# Helix by Helix: A Binder for a STAS/SEC14 Domain

The target is a STAS/SEC14 domain-containing protein from Hymenobacter.

Target sequence: MYMKILYSDDCVQVVLHDNGYRTALEVNWLNRCTGEELQRATVQAIMLARRHQVNAWIANDQGLGKLSLVDMHWAEQMLENMHRDLGLDRFALLMSDLPHNREKFSPYIQKYTKPHSPLELNLFEDIGTARAWALDPQ

Starting binder: MKPSEIFEKLIKKGLYDTALKKSKEYVKAKELFKKGKISKKEVEEKAKKGAIAMSKFMKVMAELEDKER

In this document, both structures and binding effects are computed, not measured.

## 1. M58F

The first mutation falls in the middle of the binder's third helix, where M58 rests against I46, M78 and N81 of the target. M58F is predicted to leave the binder a stronger binder, and it becomes the new parent.

F58 keeps all three of those contacts and extends to the target's M82 and D85. Elsewhere, the binder's F57 gains W74, while its S23 loses both its hydrogen bond to H73 and its packing there. The likely reason for the gain is that the larger aromatic side chain covers more of the target's surface than methionine did.

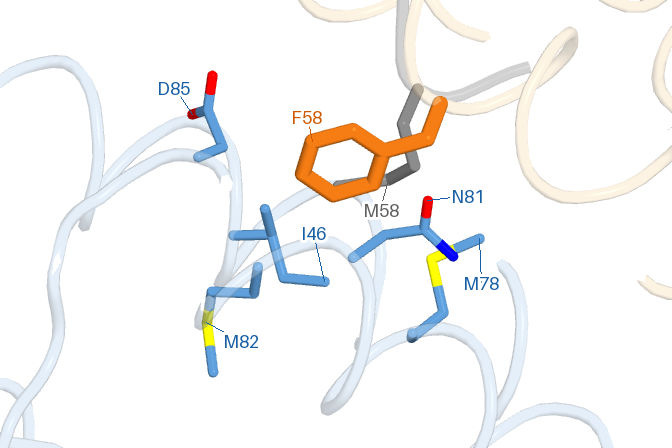
M58F, with the old side chain in gray, the new one in orange and target residues I46, M78, N81, M82 and D85 in blue. Only one of the repeated predictions is pictured each time, with dashes for its possible hydrogen bonds; the description keeps to bonds found in a majority of the models.

## 2. D66H

Near the end of helix 3, the parent's D66 forms a salt bridge with the target's R50. It is through D66H that the binder is modified in this round, and its predicted affinity for the target falls. The parent stays as it was.

H66 makes no lasting contact with the target, and the neighbouring E65 loses its packing against M47. The simplest inference is one of charge: aspartate is negative and suits the positive R50, whereas histidine offers no reliable negative charge to replace it.

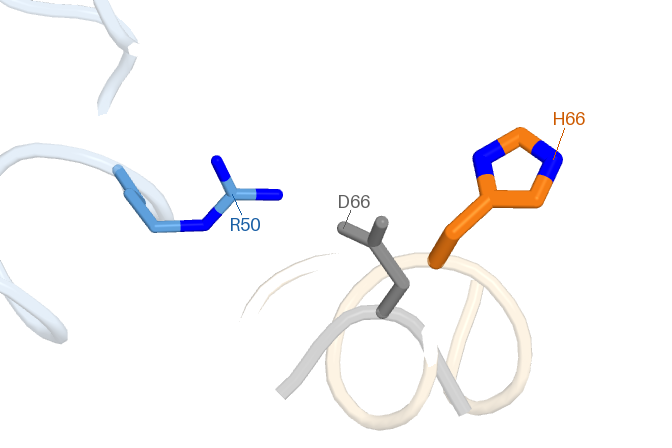
D66H, at the end of the binder's third helix, beside target residue R50.

## 3. M54Q/F57L/D66Y

Three mutations arrive together on helix 3. In the parent, M54 lies against W74, Q77 and M78 of the target, F57 against V43, W74 and M78, and D66 holds its salt bridge with R50. The M54Q/F57L/D66Y mutant is predicted to bind the target far less avidly than the running best, so the parent is retained.

The model does not settle on a dependable bound arrangement, so there are no new contacts to describe. The loss of D66's negative charge probably contributes, since D66H was also unfavourable, but the shares of the other two mutations cannot be separated.

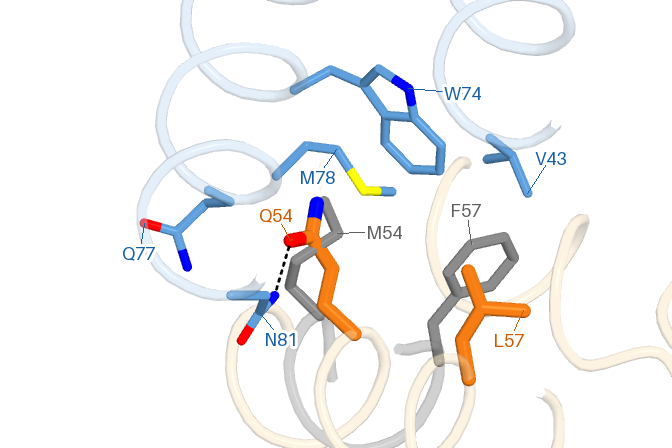
M54Q and F57L on helix 3, with target residues V43, W74, Q77, M78 and N81.

## 4. F7E/M54F/M61I

This round spans two helices. F7, on helix 1, touches the target's R40 and V43; M54, on helix 3, covers W74, Q77 and M78; and M61, further along helix 3, meets M47. Basically, F7E/M54F/M61I pushes predicted binding sharply downward, and the parent is unchanged.

Again the modelled complex is too uncertain to supply contacts. F7E is a plausible contributor, because a charged glutamate is a poor partner for the greasy V43, even with R40 nearby. That remains a guess, as none of the three mutations is tested alone here.

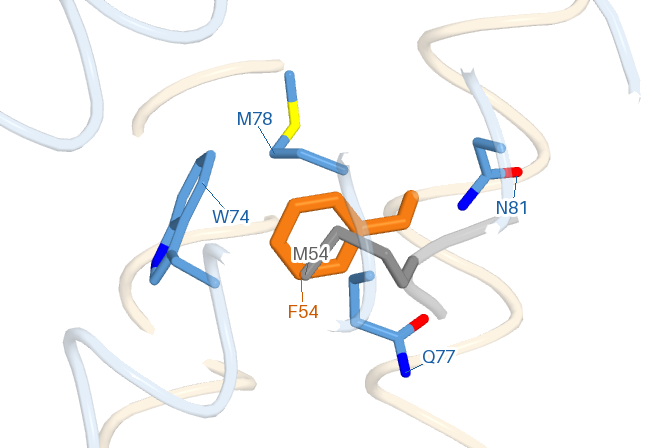
M54F on helix 3, facing target residues W74, Q77, M78 and N81.

## 5. E65T

E65, late in helix 3, forms salt bridges with the target's R50 and R51 and also rests on M47. As a variant of the running best, E65T is predicted to be about as effective a binder of the target. With no clear gain, the parent stays in place.

T65 gives up the salt bridges but lies against R50 and R51, and its backbone hydrogen-bonds to R51. Around it, P3 gains L48, A19 and L20 gain W74, and F57 loses W74. These new contacts may compensate for the lost charge pairing.

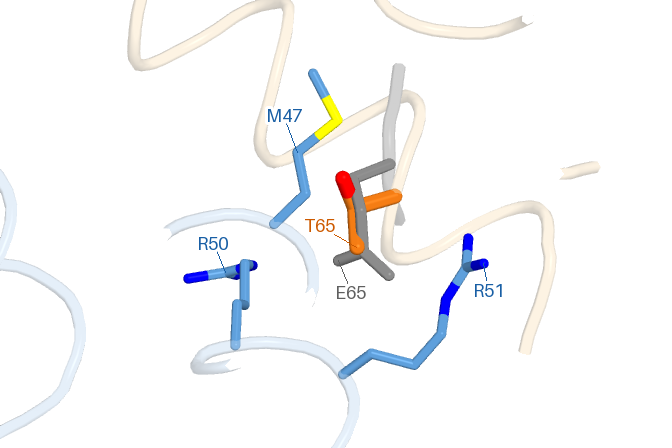
E65T on helix 3, near target residues M47, R50 and R51.

## 6. Y26L/S55Q/A62Q

Y26, on helix 2, sits against the target's H73. On helix 3, S55 only grazes N81, and the backbone of A62 hydrogen-bonds to R50. Y26L/S55Q/A62Q is predicted to leave the binder a weaker binder, and the parent is kept.

L26 still meets H73, Q55 finds no stable partner, and Q62 lies against R50 while hydrogen-bonding to D85. A19 gains W74, but M54 loses M78, and F58 loses M82 and D85. The new polar contact may not repay that lost packing, though the round does not show which mutation is responsible.

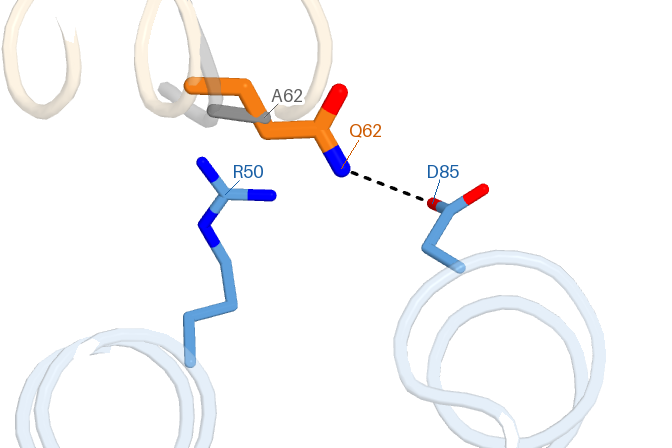
A62Q on helix 3, near target residues R50 and D85.

## 7. S55H

Here S55 changes alone. In the parent this small helix 3 residue has only slight contact with the target's N81. It is through S55H that the binder is modified, and its predicted affinity for the target holds roughly steady. The parent is not replaced.

H55 does form a hydrogen bond to N81, a contact serine lacked. One added polar contact at this position seems to be worth little overall, perhaps because both partners can also hydrogen-bond to water when apart.

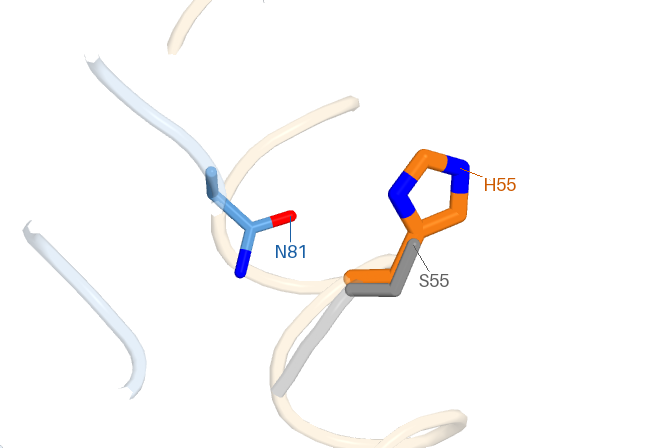
S55H on helix 3, beside target residue N81.

## 8. F7V

Back on helix 1, F7 rests against the target's R40 and V43. The F7V mutant is predicted to bind the target less avidly than the running best, and the parent carries on.

V7 keeps V43 but no longer reaches R40. Y16 moves onto R40 and loses its hydrogen bond to Q39; P3 gains L48, A19 gains W74, and F57 loses W74. Valine is greasy enough for V43, so its small size is the likelier shortcoming.

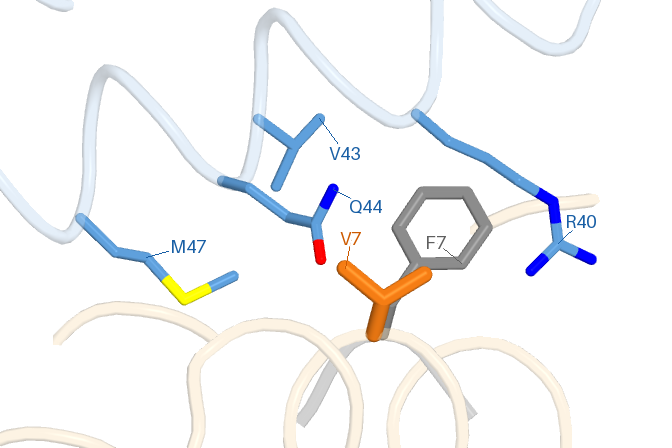
F7V on helix 1, with target residues R40, V43, Q44 and M47.

## 9. P3F/F7L/V27Y

P3, at the start of helix 1, lies on the target's Q44 and M47. F7 covers R40 and V43, and V27, on helix 2, nestles against L69 and V70. Basically, P3F/F7L/V27Y pushes predicted binding far downward, so the parent remains.

No trustworthy bound arrangement emerges, and the contacts therefore cannot explain the result. P3F and V27Y both put a bulky ring where a smaller side chain already fits, which may be costly, but the combination assigns no blame to any single mutation.

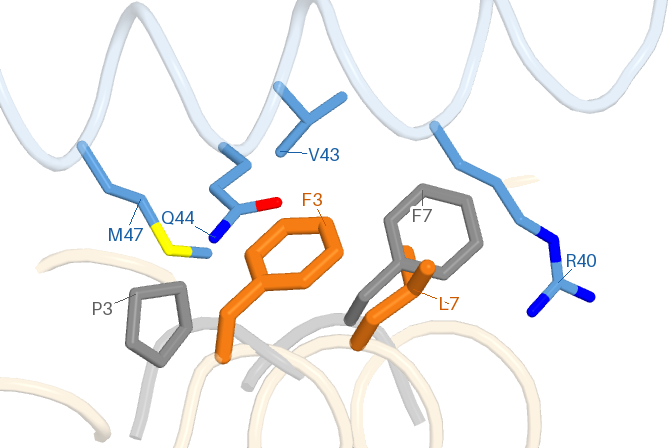
P3F and F7L on helix 1, near target residues R40, V43, Q44 and M47.

## 10. S55R

The serine at position 55, with its slight touch on the target's N81, is now exchanged for arginine. As a variant of the running best, S55R is predicted to be a stronger binder of the target, and it becomes the new parent.

The local picture does not explain this. R55 sits close to the target's R84, a pairing of like charges that should be unhelpful if anything. Elsewhere, S23 regains its hydrogen bond and packing with H73, while K24 loses V70. The recovered H73 contacts may help, but the cause remains unclear.

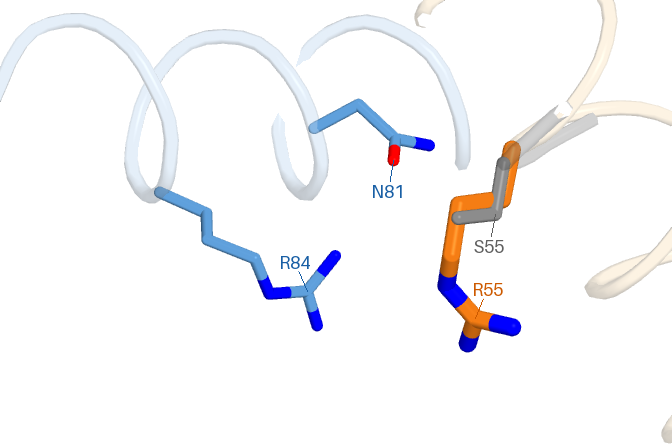
S55R on helix 3, near target residues N81 and R84.

## 11. K2T/A51K/M54V

K2, in the loop before helix 1, has no lasting contact with the target. On helix 3, A51 just brushes Q77, and M54 covers W74, Q77 and M78. K2T/A51K/M54V is predicted to leave the binder a much weaker binder, and the parent is unchanged.

T2 and K51 do no more than their predecessors, but V54 loses W74. K24 gains V70 and F57 gains M78, while S23 loses both H73 contacts and A62 its backbone hydrogen bond to R50. Valine's shorter reach is a likely contributor, although the mutations were not separated.

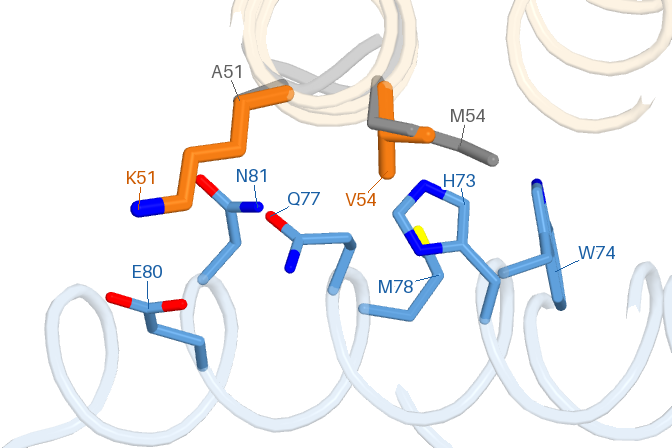
A51K and M54V on helix 3, with target residues H73, W74, Q77, M78, E80 and N81.

## 12. F57I

F57 lies midway along helix 3, against the target's V43 and W74. It is through F57I that the binder is modified, and its predicted affinity for the target falls. The parent holds its place.

I57 loses V43 and only skims W74. M1 gains a backbone hydrogen bond to R51, P3 trades M47 for L48, and E65 gains packing on R50, but E8 loses its salt bridge with R40 and A62 its backbone hydrogen bond to R50. The loss of most of residue 57's own packing is the probable cause.

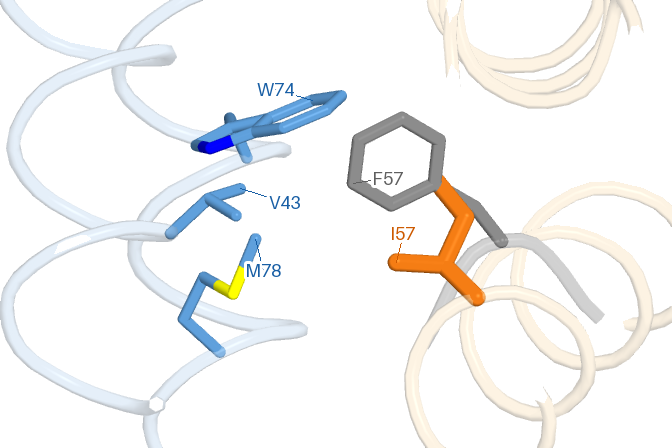
F57I on helix 3, near target residues V43, W74 and M78.

## 13. S4R

S4, near the start of helix 1, makes only marginal contact with the target's R40. The S4R mutant is predicted to bind the target far less avidly than the running best, and the parent stays.

R4 does little more than graze the target's Y7 and Q44. M1 gains a backbone hydrogen bond to R51 and K24 gains V70, but E8 loses its salt bridge with R40, and S23 loses H73 entirely. A likely reason is that a second positive charge is unwelcome close to R40.

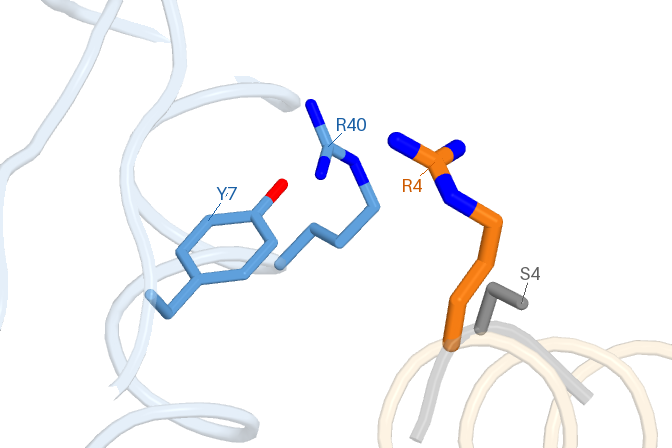
S4R on helix 1, with target residues Y7 and R40.

## 14. F7L/M54F/R55S

In the parent, F7 touches the target's R40 and V43, M54 covers W74, Q77 and M78, and R55 sits near the like-charged R84. The third mutation restores the original serine. Basically, F7L/M54F/R55S pushes predicted binding upward, and the triple mutant becomes the new parent.

L7 keeps its contacts and adds Q44, F54 keeps its three and adds H73, and S55 lightly touches N81. M1 gains a backbone hydrogen bond to R51, and P3 gains L48 and R51, while Y16 loses its packing on E36 and Q39, and F57 loses W74. An aromatic ring at 54 plausibly suits W74 and H73, but the gain belongs to the set.

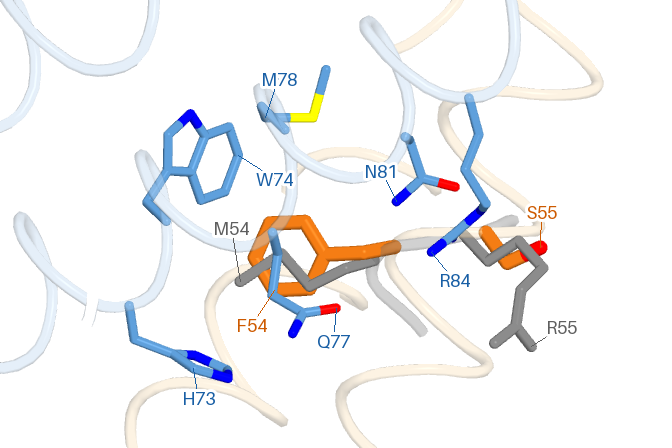
M54F and R55S on helix 3, with target residues H73, W74, Q77, M78, N81 and R84.

## 15. Y16E

Y16, on helix 2, combines a hydrogen bond to the target's Q39 with packing on R40 and W74. As a variant of the running best, Y16E is predicted to be a far weaker binder of the target. The parent is kept.

The model finds no reliable placement for this variant, so its contacts are unknown. Glutamate could in principle pair with R40, but it has no aromatic ring to set against W74, and that loss is the likelier explanation.

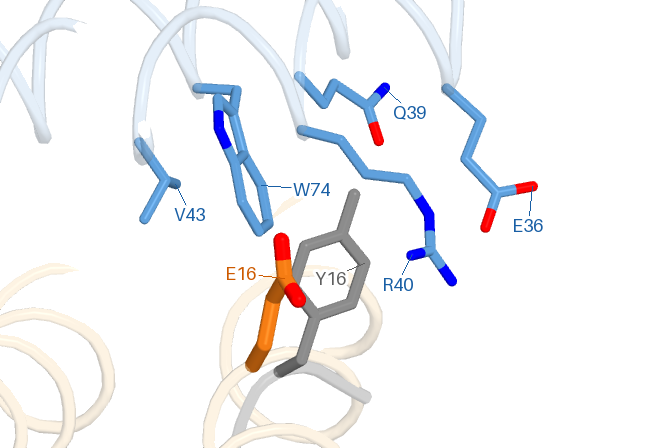
Y16E on helix 2, laid onto the earlier design's pose, with target residues E36, Q39, R40, V43 and W74.

## 16. L7K

L7, on helix 1, rests against the target's R40, V43 and Q44. L7K is predicted to leave the binder a weaker binder, so the parent is not replaced.

K7 hydrogen-bonds to Q44 and lies on M47, but gives up R40 and V43. Y16 gains V43 and F58 gains M78, while P3 loses Q44 and L48, and S4 loses its backbone hydrogen bond to Q44. A positive side chain is probably a poor match for a spot bordered by R40 and the greasy V43.

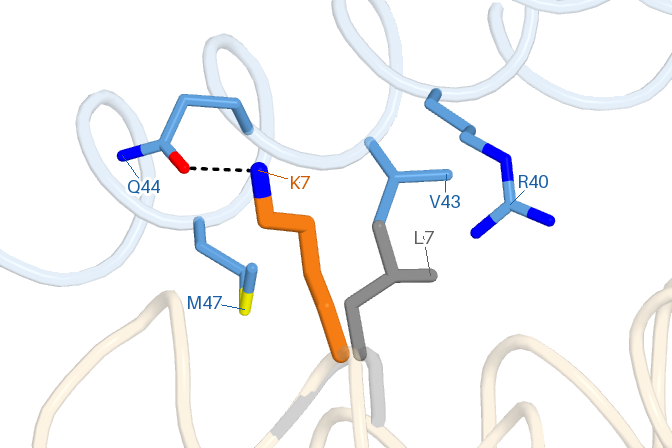
L7K on helix 1, near target residues R40, V43, Q44 and M47.

## 17. F57L

In the current parent, F57 meets the target's V43 and M78. It is through F57L that the binder is modified, and its predicted affinity for the target stays about level. The parent remains.

L57 exchanges those two contacts for packing on W74. Y16 also switches partners, its side chain now hydrogen-bonding to the backbone of R40 instead of to Q39. Leucine, still greasy and fairly large, seems to find an adequate substitute contact here.

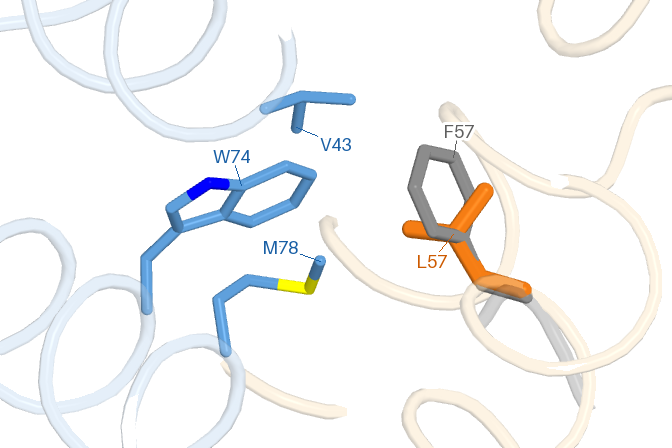
F57L on helix 3, with target residues V43, W74 and M78.

## 18. F57Y

The same phenylalanine, still against the target's V43 and M78, is now changed to tyrosine. The F57Y mutant is predicted to bind the target less avidly than the running best, and the parent stands.

Y57 keeps both contacts and adds W74, and F58 gains M78, so the local contacts do not account for the decline. The losses lie on helix 1: P3 loses L48, L7 loses Q44, and S4 loses its backbone hydrogen bond to Q44. The added polar hydroxyl may also sit poorly among greasy neighbours.

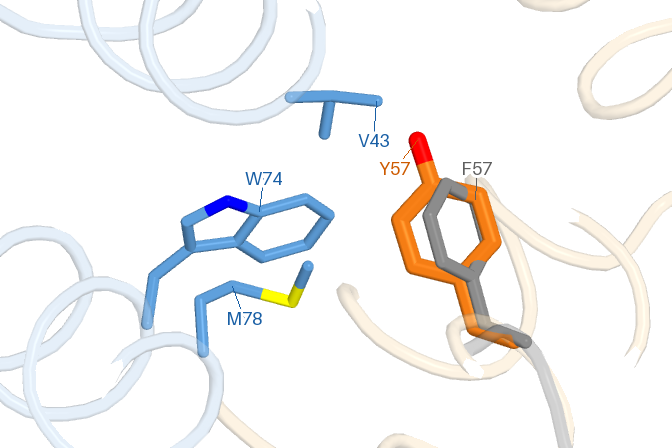
F57Y on helix 3, with target residues V43, W74 and M78.

## The final design

The overall best is the parent set in round 14. It differs from the starting binder by F7L, M54F and M58F, and is predicted to bind far more strongly.

Final binder: MKPSEILEKLIKKGLYDTALKKSKEYVKAKELFKKGKISKKEVEEKAKKGAIAFSKFFKVMAELEDKER

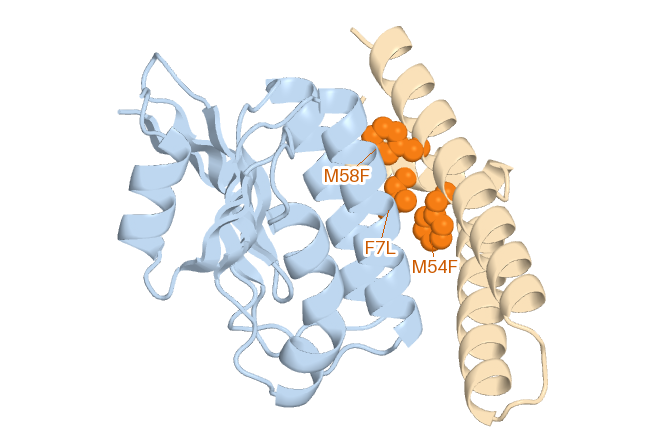
The whole final complex, with the target in pale blue, the binder in pale orange and the side chains that differ from the start as orange spheres.

## What this target wants from a binder

The predictions favor a broad greasy face on helix 3, set against the target's W74, M78 and their neighbours. Position 58 has the clearest lesson: phenylalanine is preferred to methionine. Position 54 seems to want a large side chain, probably aromatic, though it was only ever changed in company. Position 57 favors phenylalanine or leucine over isoleucine or tyrosine.

On helix 1, position 7 calls for a greasy side chain larger than valine; leucine appears in the best design, while lysine is unfavourable. On helix 2, Y16 should stay aromatic rather than become glutamate.

At the edge, D66 is best kept negative opposite R50. E65 is more forgiving, since threonine does about as well. Position 55 is hard to read: histidine changes little, arginine helps in one setting, and serine serves in the final design.

What to avoid, on these predictions, is added positive charge near R40, loss of the negative charge facing R50, and small or polar replacements within the greasy centre.